Designing a minibinder for a Leptospira cyclic nucleotide-binding domain protein

The site on this Leptospira cyclic nucleotide-binding domain protein is largely helical and mixes nonpolar side chains with charged ones. A binder must cover the former without stranding the latter away from water or a partner. All structures and effects on binding described here come from computer prediction, not laboratory testing.

Target: MPTILDFVHSVFTRVYPKDSFIFKEGEESDGNMYFLFQGHLMVSKNRPEEGDKSIKEVFPGEFFGEIALISGRARAMSVQVLSPSAKVGVLNKGVFEKLEKTSPQFLLLLLKNTFEKLNRAEMKLESLYAEIHKKEEESKTAAGPITENQAVIPENAEVIDSGTFHETPAEATGNKE

Starting binder: MESTAELWEEFLEALSSTSRSPEDLRELLREALEIVAEGVETGDFEEFKRRLFYAIKRWRKKQ

Computed backbone of the complex, before any changes:
């Protein structure tokens, strides 16, 4: 049965320098998706006023850029190199289409990878809500009930590299110590 | 309340419990990929889970 390693040995590789972009939000997809061999990447949007960008990262062993291929839409996010360099496998559209048609194992692997990203996002959101509940209980001993509209900022975990959206929780105003 | 991880296991069970031609298998995996990709794009966990659950039910009816 093919593994991620078997698959990635057959792809073209590129090395990107620090701060360079592999792609930018709004670009038409060139048909490529990617795999990170070495380095560390940041996924971001053109909404700097939100101020939260630190948790949308790509680590070695992860695919990215797949969402635009799957959805047929333009790049929803930018992907930028954070490390001194990044070594990246490039799967062009022809390679993706061939693998999609001939390798159910590739599709399952990609699906599993994407599910893991969603699971991490859900767990982080749940952990944040638990932390809010704990702080609300502490506030009740000091101040009385606080309405549910007060903001909580889950970590910005969930823009996947080819995702068309950066998921940011809308609430930012919790009681603070 | 069903987590994303639990839904993954239901998906795998449904996949393994039905006999599929290679074409049917690819179609179902692609559909699942599209649903999951849209979940990533929107961040709407409840909608993503609903759509995937419905797709799994449809799969099982083809048994």

The binder has 63 residues and three helices, and it serves as the first running best. Mutations always refer to the binder.

Variant 1. L33V shortens a helix 2 leucine lying against target I70, L110 and L111, while G43R replaces a loop glycine with no steady contact. Together they yield a looser predicted binder than the running best. No reliable pose emerges. Valine may underfill the nonpolar patch, or the loop may need glycine's flexibility.

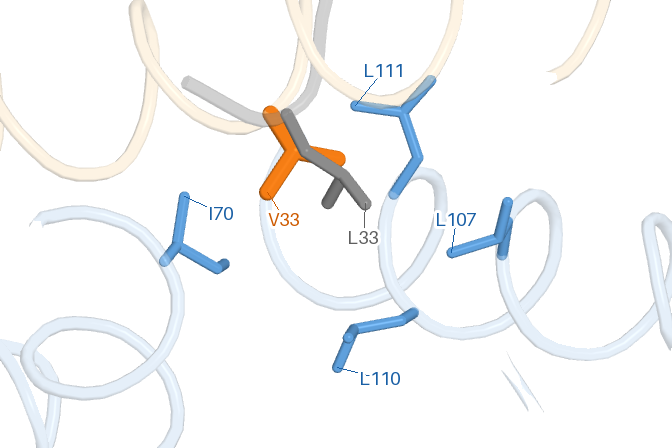
L33V overlaid on the earlier pose near target I70, L110 and L111, with the old side chain gray, the new one orange and target residues blue. Dashes in these pictures mark polar contacts in a single prediction; only those that persist from model to model count as bonds in the text.

Variant 2. E41D shortens a glutamate that forms a salt bridge with target R73, and L52Q alters a helix 3 contact with target F115. Predicted binding is worse than that of the running best. The pose is uncertain, but aspartate may fall short of the arginine, and polar glutamine may suit the aromatic ring poorly.

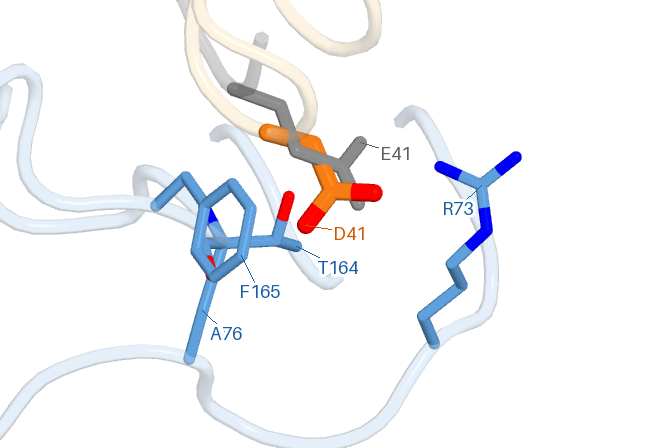
E41D overlaid on the earlier pose near target R73 and A76.

Variant 3. L29N replaces a leucine touching target L107, L108 and L111, and R30H replaces the salt-bridge partner of target E100. With both in place, modelled binding is weaker. There is no dependable pose to inspect. An amide among leucines and a shorter, mostly neutral histidine opposite the glutamate are both plausible costs.

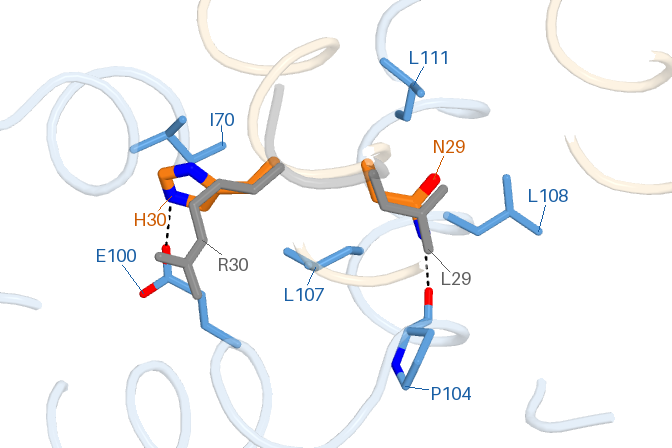
L29N and R30H with target E100, L107, L108 and L111.

Variant 4. L12V changes a helix 1 residue without steady target contact, and G39L enlarges a glycine that grazes target L118. The pair yields a looser predicted binder, with no settled pose. Lost contacts offer little explanation, though either mutation could disturb the binder's own packing.

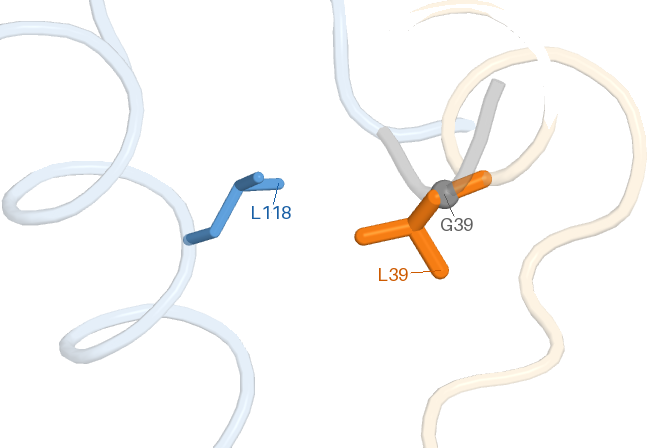
G39L beside target L118.

Variant 5. W8Y replaces a tryptophan resting against target L111, K112 and F115, and L52M replaces a leucine that also meets F115. Computed binding is better, and this variant becomes the running best. Y8 keeps K112 and F115 but gives up L111, while M52 keeps F115. A smaller ring and a flexible methionine may fit around F115 more comfortably, although their contributions cannot be separated.

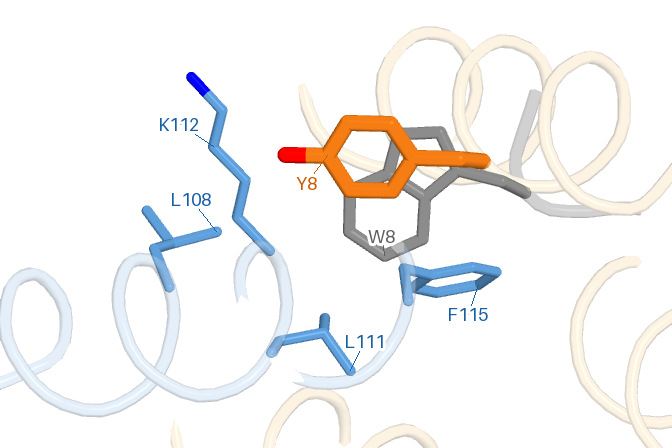
W8Y with target L111, K112 and F115.

Variant 6. L33F enlarges the leucine at target I70, L110 and L111, and V40K puts a charge where valine touches target I67 and L118. With these in place, predicted binding is far weaker, and no pose is trustworthy. The ring may crowd its neighbours, and burying lysine would cost it its hydration.

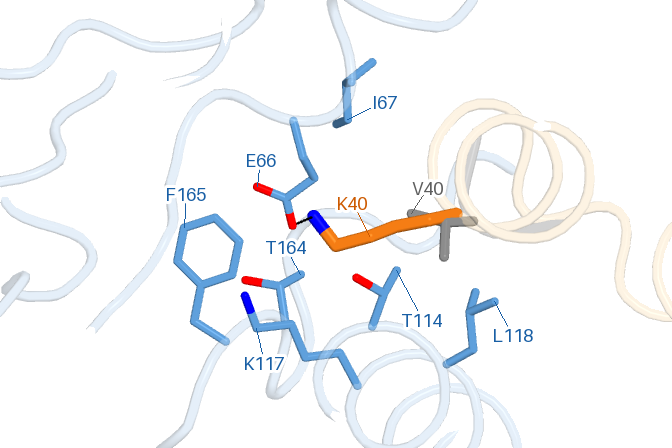
V40K with target I67, K117 and L118.

Variant 7. R26Y removes an arginine hydrogen-bonded to the backbone of target K101, and R30Y removes one lying against target E100. They yield a looser predicted binder whose placement is unresolved. This polar edge of the site may prefer flexible, positive side chains to rings.

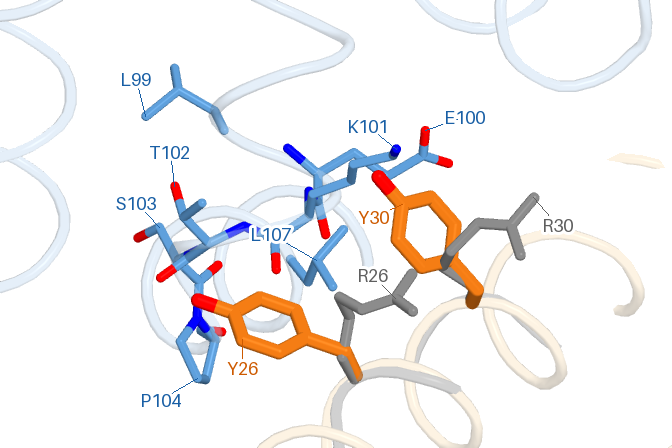
R26Y and R30Y overlaid on the earlier pose near target E100, K101 and P104.

Variant 8. L29A trims a leucine contacting target P104, L107 and L108, while V36Q replaces a valine against target L111, T114 and F115. Modelled binding is far worse than that of the running best, without a credible pose. As in variant 3, position 29 loses nonpolar bulk, and glutamine probably adds the cost of a buried amide.

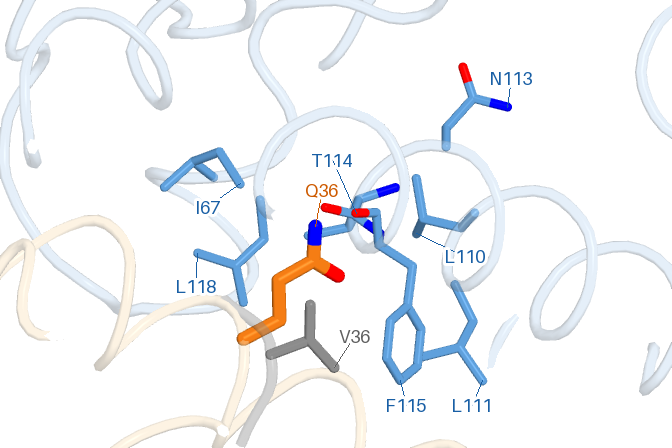
V36Q overlaid on the earlier pose near target L111, T114 and F115.

Variant 9. Y8F removes the hydroxyl from the ring beside target K112 and F115, and L33A cuts back the contact with target I70, L110 and L111. With both in place, predicted binding is far weaker and the pose indeterminate. A cavity at position 33 is the likelier cause. Valine, phenylalanine and alanine have each fared badly there, though always with a second mutation.

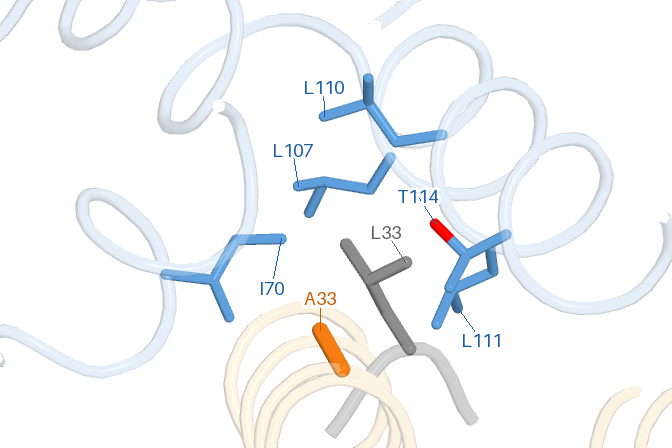
L33A with target I70, L110 and L111.

Variant 10. Y8R replaces the ring at target K112 and F115, and K49V removes a salt bridge to target E122. The result is a much looser predicted binder, with no reliable pose. Arginine may repel K112, and valine cannot pair with the glutamate.

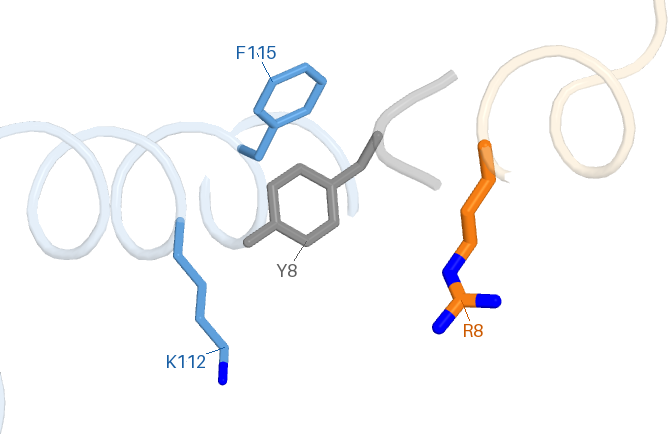
Y8R overlaid on the earlier pose near target K112 and F115.

Variant 11. A5M extends an alanine that only brushes target N119, and V40L extends the valine at target I67 and L118. Predicted binding is better, making this the running best. M5 now lies against N119, while L40 contacts target K117 and L118 and makes a backbone hydrogen bond to target K56. Binder T4 loses its backbone hydrogen bond to target E122, but fuller packing by the longer, uncharged side chains apparently outweighs this.

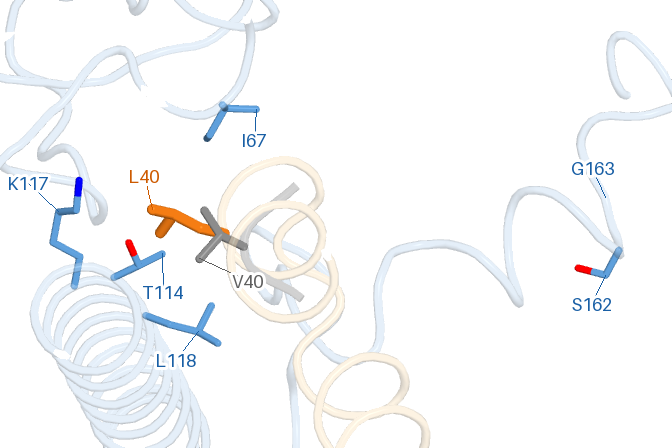
V40L with target I67, K117 and L118.

Variant 12. L15P and G39E change residues that lightly touch target L108 and L118, respectively. With these in place, computed binding is far weaker, and no convincing pose appears. Proline probably disrupts helix 1, and glutamate, like leucine earlier, may lack room at position 39.

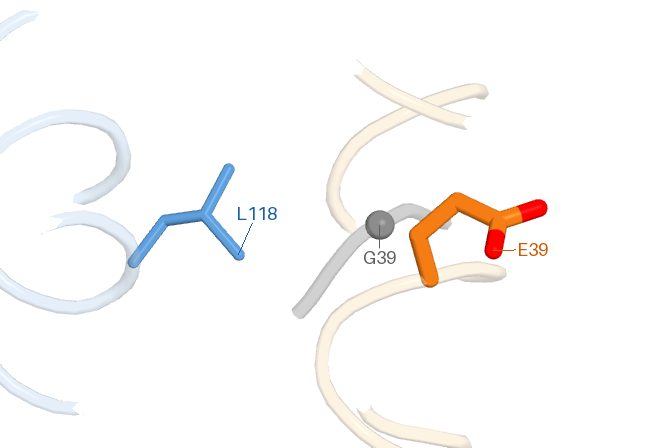
G39E overlaid on the earlier pose near target L118.

Variant 13. Y8E replaces the ring at target K112 and F115. E41K reverses a charge that pairs with target R73, at a residue that also touches target I67 and A76 and hydrogen-bonds to K56 through backbone. These yield a looser predicted binder. E8 keeps F115 and hydrogen-bonds to target N119, and binder T4 regains its backbone bond to target E122. However, K41 makes no steady contact, and the lost salt bridge probably contributes to the decline.

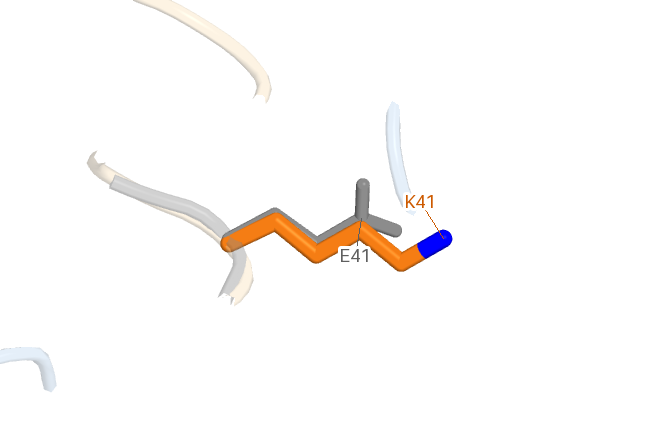
E41K, with the earlier binder overlaid on the new pose and no target residue close enough to draw.

Variant 14. M5F replaces the methionine against target N119, and R26I replaces an arginine now only skimming target E100, K101 and L107. Modelled binding is far worse. F5 hardly reaches N119, whereas I26 gains packing against target K101, T102, P104 and L107. The contacts do not explain so large a drop, although a rigid ring may fit position 5 less well than methionine.

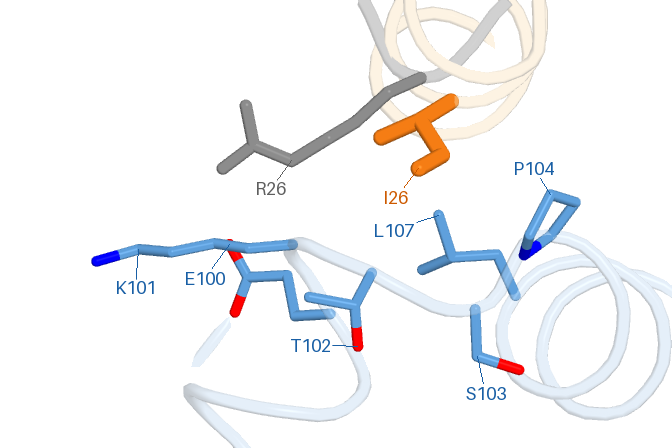
R26I with target K101, T102, P104 and L107.

Variant 15. A37V enlarges an alanine in glancing contact with target I67, I70 and T114, and K62Q changes a residue with no steady contact. With these in place, predicted binding is stronger, and the variant becomes the running best. V37 nestles against I67 and I70, while Q62 stays off the interface. Binder R26 hydrogen-bonds to the target's K101 backbone, and R30 touches I70 and bonds to its backbone. Valine plausibly fills a gap, though K62Q is not tested separately.

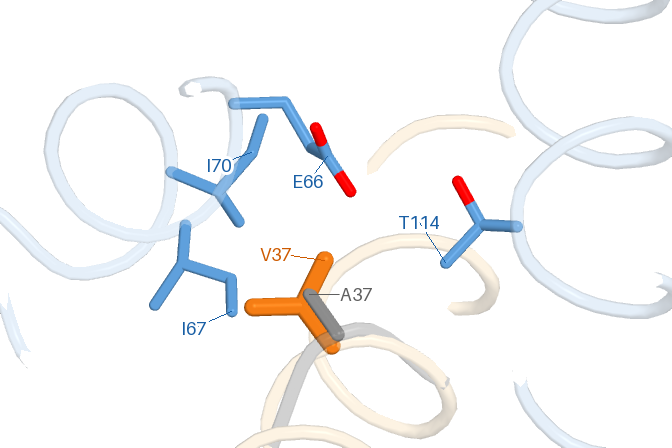
A37V with target I67, I70 and T114.

Variant 16. S3T and A55L change a loop residue and a helix 3 residue, neither in steady contact with the target. They yield a looser predicted binder. Neither new side chain engages the target, yet R26 and R30 lose the interactions just gained. This suggests an indirect shift of the binder, for which the contacts reveal no cause.

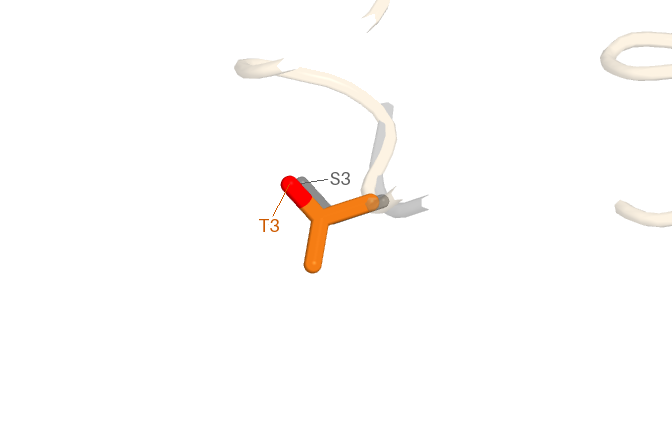
S3T, with no target residue close enough to draw.

The best design overall is variant 15, which carries A5M, W8Y, A37V, V40L, L52M and K62Q. It is predicted to bind far better than the start, with a confidently modelled interface.

Final binder: MESTMELYEEFLEALSSTSRSPEDLRELLREALEIVVEGLETGDFEEFKRRMFYAIKRWRKQQ

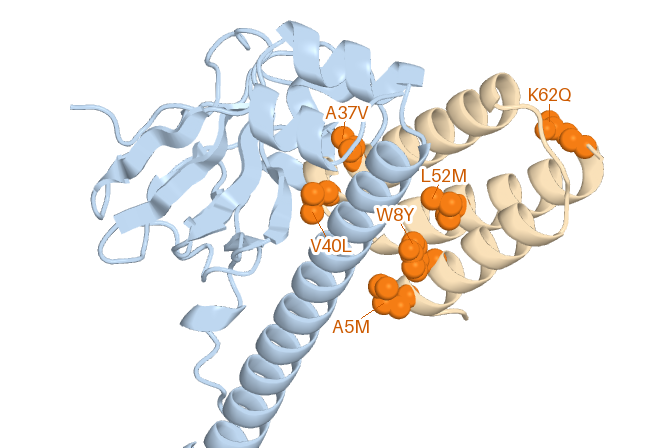
The final complex, with the target pale blue, the binder pale orange and side chains that differ from the start as orange spheres.

Because mutations come in pairs, preferences at single positions remain inferences. The predictions favor a nonpolar face on binder helix 2, with L29, L33, V36, V37 and L40 covering target I67, I70 and the stretch from L107 to L118. Binder Y8, F48 and M52 gather around target F115, M5 reaches target N119, and F45 covers target L118, A121 and L125. At the rim, they favor long, complementary charges: binder R30, E41 and K49 opposite target E100, R73 and E122, with binder R26 bonding to the K101 backbone. They disfavor polar or charged groups in the nonpolar face, resizing L33, replacing the rim charges or Y8, enlarging G39, and placing proline within a helix.